The surface this nanobody covers is mostly β-strand, with a patch of aromatic and sulfur-containing side chains bordered by charged and polar residues. It belongs to a DUF3224 domain-containing protein from Youhaiella tibetensis. All structures and binding effects described here are computed predictions, not laboratory measurements.

Target sequence: MRQVFLSIGRFQIPDHQPEMLDERFQVLAGRQPQELEVLEAFGPMQQAARGIVLLVDDDAFERLSQIYNSPRRTRARLVTSIKEAIMNKAKGTILHNNWDEKPYHEAPPQKSTKASIDVVFKGDLAADAKTDFLMQYPNDSLCHYSGYLLVDGTLAGRKGTFMIYEVGTWENGVASSSWEIVKGSGTGELAGISGKGSYAAEHDKTVHYEIDYTLP

Starting nanobody: QVQLVETGGGSVQAGDSLTLSCAASERISRFHIMGWYRQVPGKEREPVAALFAILNGINYADSVEGRFTISRDNAKNTMYLRMSSLKPEDTAVYYCAATKTPGDINDLDYWGQGTQVTVSS

Predicted structure:
Amino acid sequence: MRQVFLSIGRFQIPDHQPEMLDERFQVLAGRQPQELEVLEAFGPMQQAARGIVLLVDDDAFERLSQIYNSPRRTRARLVTSIKEAIMNKAKGTILHNNWDEKPYHEAPPQKSTKASIDVVFKGDLAADAKTDFLMQYPNDSLCHYSGYLLVDGTLAGRKGTFMIYEVGTWENGVASSSWEIVKGSGTGELAGISGKGSYAAEHDKTVHYEIDYTLP
Amino acid sequence: QVQLVETGGGSVQAGDSLTLSCAASERISRFHIMGWYRQVPGKEREPVAALFAILNGINYADSVEGRFTISRDNAKNTMYLRMSSLKPEDTAVYYCAATKTPGDINDLDYWGQGTQVTVSS
Repeated sequence: MRQVFLSIGRFQIPDHQPEMLDERFQVLAGRQPQELEVLEAFGPMQQAARGIVLLVDDDAFERLSQIYNSPRRTRARLVTSIKEAIMNKAKGTILHNNWDEKPYHEAPPQKSTKASIDVVFKGDLAADAKTDFLMQYPNDSLCHYSGYLLVDGTLAGRKGTFMIYEVGTWENGVASSSWEIVKGSGTGELAGISGKGSYAAEHDKTVHYEIDYTLP
Repeated sequence: QVQLVETGGGSVQAGDSLTLSCAASERISRFHIMGWYRQVPGKEREPVAALFAILNGINYADSVEGRFTISRDNAKNTMYLRMSSLKPEDTAVYYCAATKTPGDINDLDYWGQGTQVTVSS
């Protein structure tokens, strides 16, 4: 566990201890409340005489040091960059198997269906999911869909289950989906998981996903 | 108007592989569902494997999963069924079928003439 000393635009070690490489002490002087809320997701924060000390792991330390040593940022850009740095990232591929789709309303060219699908995740998320989508086709070339994935497996070595809410659009053979992890849905080693994700699917190409998530 | 033509059927031994092809008279990217179905004499036609346009969805019958692979080549306007580890129970007439509308895998609009696959013990 490393401590990050953050000031506006700079990653710093306490100035009175140039030979001390004890990275457990970091001071966050002059930070705005919204920046402190985002930083609180990295780990425990402790008030000190010259600001706030944040405890982080090695990955978060590297990400925050890159952000704070980067040239020129507004405070809004800094908050956004910090949020991106503290999220764990997962990526991999998806297969949609056992597609079972049934119409429940037809008014041509419009059609509404329910699709029950088995999803296989590979990569950083190694899991199976069962999903039920409501599919709304204003015409045969356009679909708006939404549903929940009941995910069961392993995320970056952590076993458990969680739920994803998916909303997406398929138009002329190209799909685009947005994911939100349902807060409170995590079990096992994934208890407390939250986050967002997405994928894009082109005709006959491997489907790649990305998930940005946090764990308590 | 849509024409589907199957080729590649024949007689093989149990354990062999065989690849069926389905050539379409229209661009196969226009089909919402395209797949392979089979019929044993005296039985109803059953789905074997299907591709969905949305999300690259794919479906296999339980009896063929792990042994059969459905694929397509849009440039050649052709769908394939690679059948491996064939069993005598796979003996049937195999049909290519497709539809342009979303819906049930069992309700397809266009059908080929069928090709015989015979698997001997």

Numbering runs sequentially along each chain and follows no antibody scheme. Initially, the binder's CDR2 lies against target Trp99 and its neighbours, pairing backbones with target His96 and Asn98. CDR3 reaches target Lys102, Lys111, Tyr137 and Asp140, while the framework meets the target loop bearing His203 and Asp204. All mutations are in the binder, and each variant is compared with the incumbent, the best design so far.

I54M with I105V is predicted to boost binding, and the pair is carried forward. In CDR2, Met54 keeps the isoleucine's contacts with target Trp99, Met135, Cys143 and Trp170, trading Tyr145 for Tyr137. In CDR3, Val105 settles against target Glu101, where Ile105 had no steady partner, though binder Asp104 loses its salt bridge to target Lys102. Flexible methionine may fit the hydrophobic patch better, but either mutation could account for the gain.

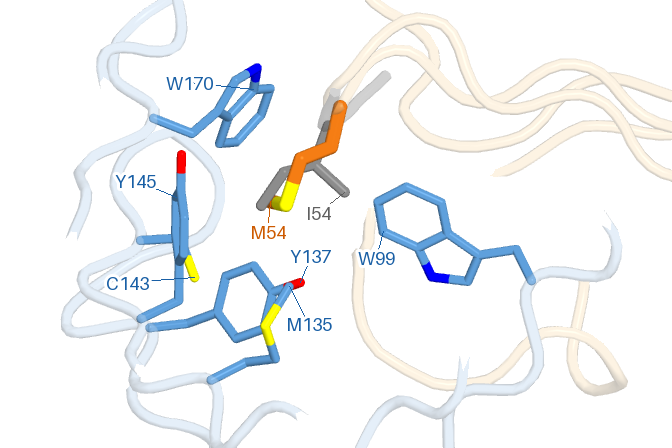
I54M beside target Trp99, Met135, Tyr137, Cys143, Tyr145 and Trp170, with the old side chain gray, the new one orange and target residues blue. These views use one predicted model apiece and draw its polar contacts as dashes; the text follows the consensus of the predictions, so the two can differ.

I58G with V105L underperforms badly in silico. The variant cannot be placed reliably on the target, so there are no new contacts to read. In the incumbent, Ile58 makes the backbone hydrogen bonds to target His96 and Asn98. Glycine could make them too, but its flexibility may loosen the pairing. A larger residue beside target Glu101 could also contribute.

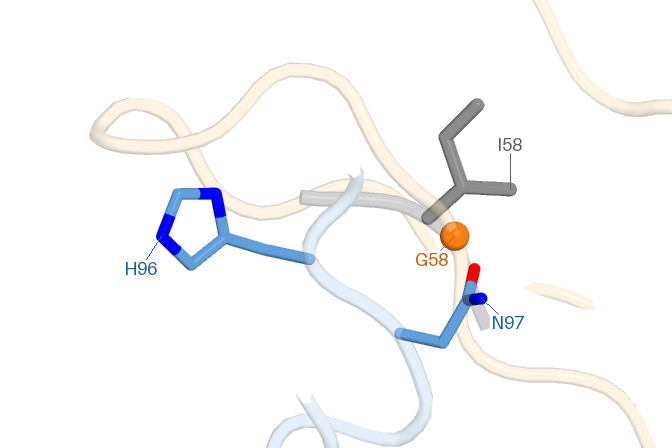
I58G next to target His96 and Asn97.

Combining G57S and P102R is expected to hurt greatly, and no trustworthy pose emerges. Binder Gly57, in CDR2, only grazes target His96 and Trp99. Binder Pro102, in CDR3, rests on target Tyr137 and Asp140 and hydrogen-bonds through its backbone to target Lys111. Glycine and proline both have unusual backbone preferences, so either replacement might reshape its loop.

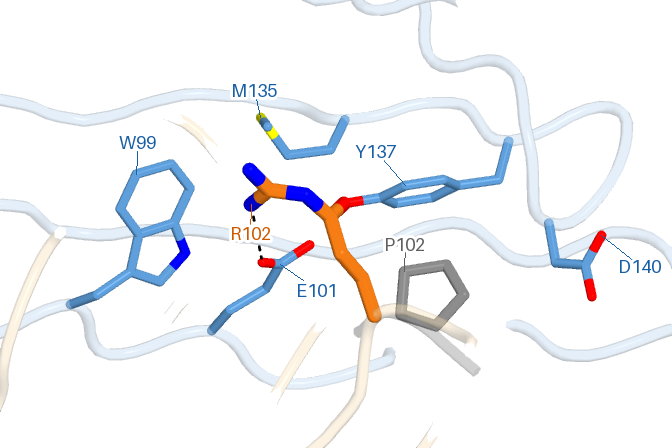
P102R with target Trp99, Glu101, Met135, Tyr137 and Asp140.

The variant carrying F52W and G57K is far inferior by the score. Its binding mode is also uncertain. Binder Phe52 and Gly57 both sit by target Trp99, and enlarging them together may crowd that part of CDR2.

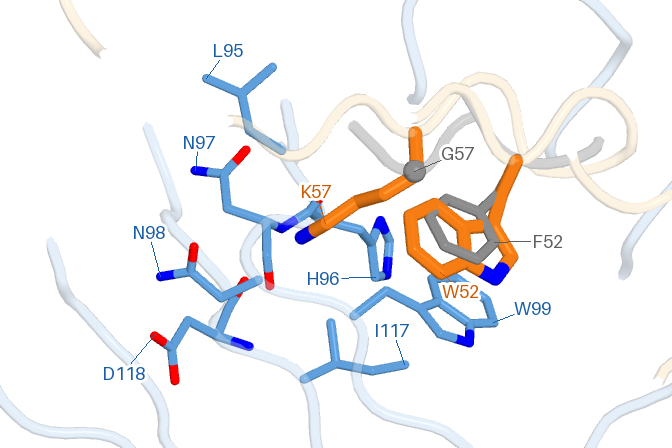
G57K and F52W laid onto the earlier design's pose, near target His96, Asn97, Asn98 and Trp99.

L55Q plus G57H is predicted to diminish binding sharply, leaving no dependable complex to inspect. The incumbent's Leu55, in CDR2, nestles among target His96, Trp99 and Tyr199. Glutamine would put a polar amide among those rings, and histidine would add bulk where glycine has none. The two effects cannot be separated.

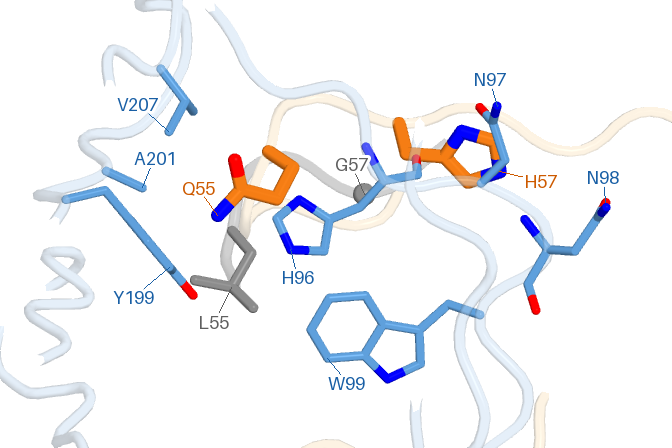
L55Q and G57H with target residues including His96, Trp99, Tyr199 and Val207.

With F52D and G103A, the design underperforms by a wide margin in silico. No convincing pose is found. Aspartate would take away the ring that lies on target Trp99. Binder Gly103 skims several target residues, including Glu101, Lys111 and Thr113, so even a methyl group might be awkward in this part of CDR3.

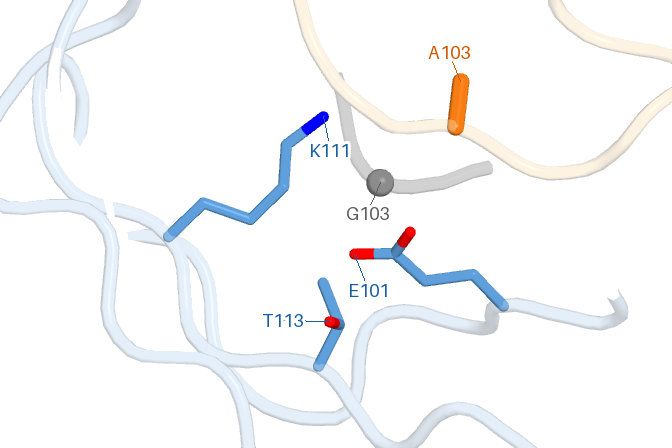
G103A near target Glu101, Lys111 and Thr113.

P102D alone is expected to hurt severely. The model again settles on no clear pose, but this time one mutation is responsible. Aspartate could be repelled by target Asp140. A reason that would also cover the earlier arginine variant is that proline's rigid ring shapes CDR3 and supplies a nonpolar face for target Tyr137.

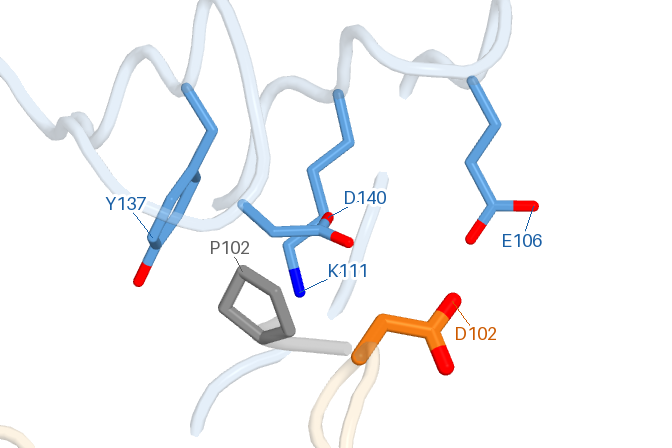
P102D among target Glu106, Lys111, Tyr137 and Asp140.

A53N with T101H outperforms the incumbent in silico and replaces it. Binder Ala53 hardly reached target Trp170, whereas Asn53 hydrogen-bonds from CDR2 to target His203. In CDR3, Thr101 had only glancing contact with target Lys111 and Asp140, while His101 lies against that aspartate and hydrogen-bonds to it. Binder Arg72 loses its hydrogen bond to target His203. Both new side chains plausibly help by reaching the polar border, though neither is tested alone.

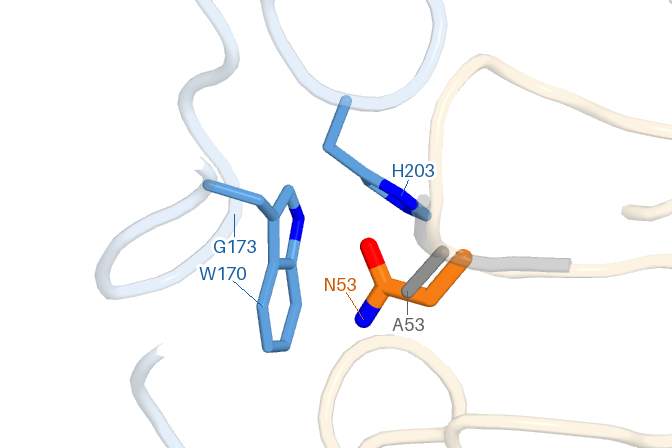
A53N with target Trp170, Gly173 and His203.

M54F leaves predicted binding essentially unchanged, so Met54 stays. Phenylalanine touches the same target Trp99, Met135, Cys143 and Trp170, exchanging Tyr137 for Tyr145, and binder Leu55 picks up target Ala175 and Val207. This patch seems to accept more than one large hydrophobic shape.

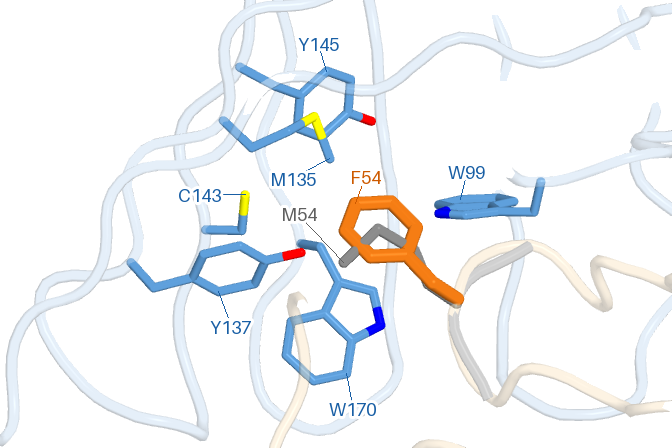
M54F amid target Trp99, Met135, Tyr137, Cys143, Tyr145 and Trp170.

By the score, L55H is inferior to the incumbent. Histidine retains leucine's contacts with target His96, Trp99 and Tyr199, adds Tyr145 and Ala175, and hydrogen-bonds to both tyrosines. Those contacts would not suggest a loss, although binder Asn56 does slip off target Asp204. Perhaps stripping water from a polar ring costs more than the new bonds repay.

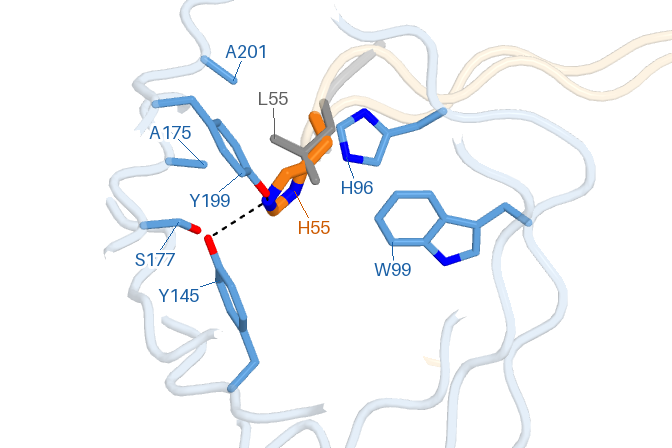
L55H with target residues including His96, Trp99, Tyr145, Ala175 and Tyr199.

Pairing L55S with G103N is predicted to diminish binding greatly. Ser55 stays against target His96 and Trp99 but no longer reaches Tyr199. Asn103 gains a hydrogen bond to target Lys111, while binder Pro102 loses contact with target Asp140. Lost hydrophobic bulk would fit the other results at binder position 55, but a disturbed CDR3 may share the blame.

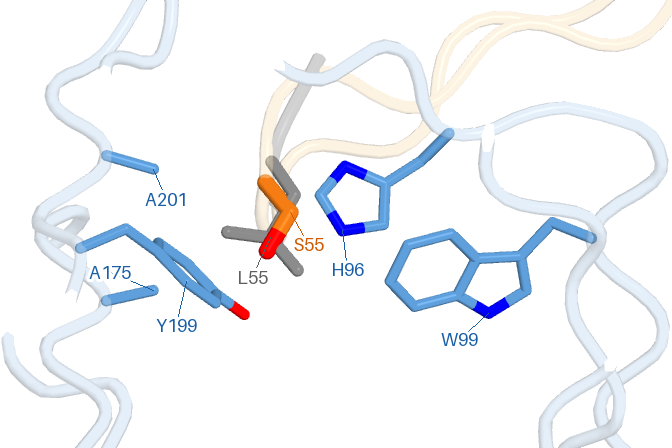
L55S beside target His96, Trp99, Ala175, Tyr199 and Ala201.

F52R is expected to help, and it joins the incumbent. Phenylalanine simply leaned on target Trp99. Arginine preserves that contact, hydrogen-bonds to the same residue's backbone and forms a salt bridge with target Glu101. Nearby, binder Leu55 gains target Ala175 and Val207, and binder Ile58 gains target Asn97. Arginine probably suits this spot because its long side chain can lie along an aromatic ring while delivering charge to a neighbouring acid.

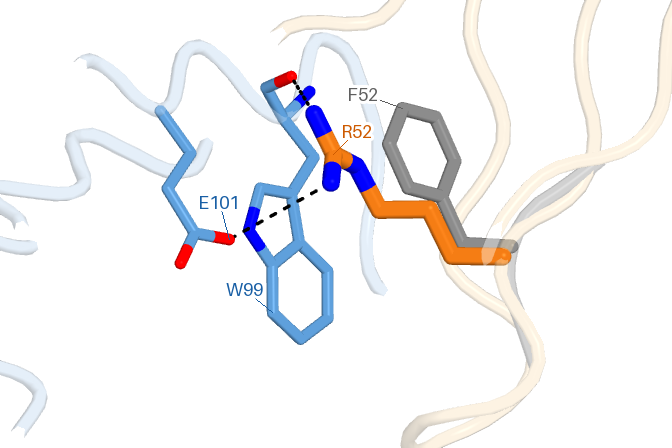
F52R with target Trp99 and Glu101.

R52H together with D104N underperforms heavily in silico. His52 still touches target Trp99 but lacks arginine's hydrogen bond and salt bridge. In the current incumbent, CDR3's Asp104 pairs backbones with target Glu101 and again has its salt bridge to target Lys102, whereas Asn104 merely rests on target Pro103. Losing both charge pairs is a likely cause, with each mutation's share unknown.

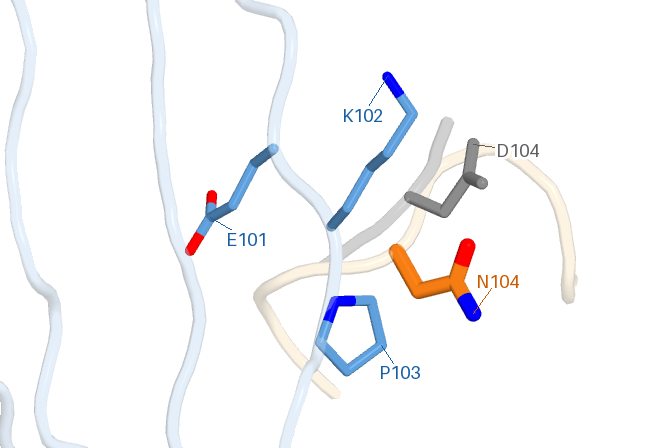
D104N alongside target Glu101, Lys102 and Pro103.

The G57R and K100M variant is greatly inferior by the score, and its position on the target is unresolved. Neither original residue makes much contact, with CDR3's Lys100 just brushing target Asp140. Every variant that replaces binder Gly57 has lost a reliable pose, which suggests that the site needs glycine's small size or backbone freedom, though each carried another mutation.

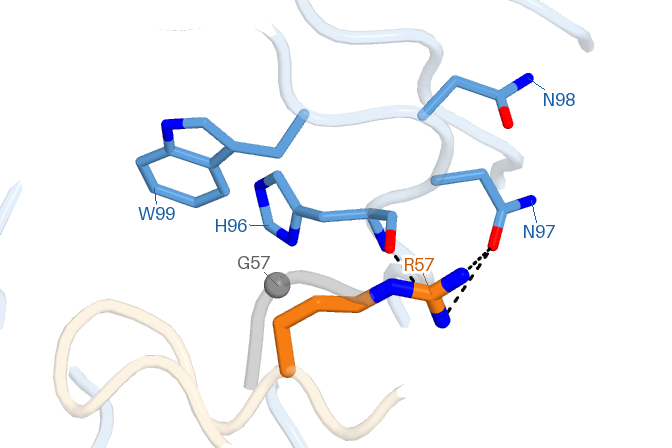
G57R next to target His96, Asn97, Asn98 and Trp99.

R52L with H101K is predicted to diminish binding. Leu52 maintains contact with target Trp99 but gives up the bond to its backbone and the salt bridge to target Glu101. Lys101 makes only marginal contact with target Lys111 and Asp140, losing histidine's hydrogen bond. Either loss could matter, and an opposite charge near an aspartate evidently does not guarantee a salt bridge.

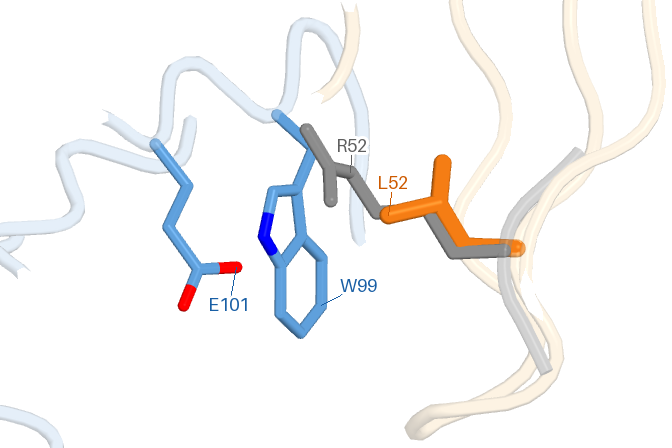
R52L with target Trp99 and Glu101.

The best design overall carries F52R, A53N, I54M, T101H and I105V. It far outperforms the starting nanobody in silico, and its interface is modelled with confidence.

Final nanobody: QVQLVETGGGSVQAGDSLTLSCAASERISRFHIMGWYRQVPGKEREPVAALRNMLNGINYADSVEGRFTISRDNAKNTMYLRMSSLKPEDTAVYYCAATKHPGDVNDLDYWGQGTQVTVSS

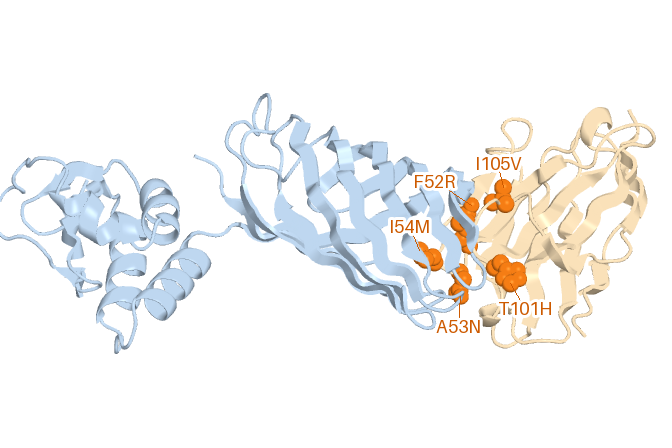
The whole final complex, with the target pale blue, the binder pale orange and side chains that differ from the start as orange spheres.

For this target, the predictions favor a hydrophobic CDR2 centre surrounded by well-placed polar partners. Binder position 54 takes a large nonpolar residue, methionine or phenylalanine, against target Trp99, Met135 and Trp170. Binder position 55 prefers leucine beside target Tyr199, and binder Ile58 supplies backbone pairing with target His96 and Asn98. The best-isolated gain is binder Arg52, which engages both Trp99 and Glu101 on the target.

Around that centre, the favored binder has Asn53 facing target His203, His101 facing target Asp140, Pro102 on target Tyr137 and Asp104 paired with target Lys102. Its unmutated framework residues Arg72 and Asn74 hold target Asp204. The predictions argue against putting polar residues at binder position 55 or replacing Pro102. On the weaker evidence of paired mutations, they also discourage adding side chains at binder Gly57 or Gly103, placing glycine at position 58, and removing the charges of Arg52 and Asp104.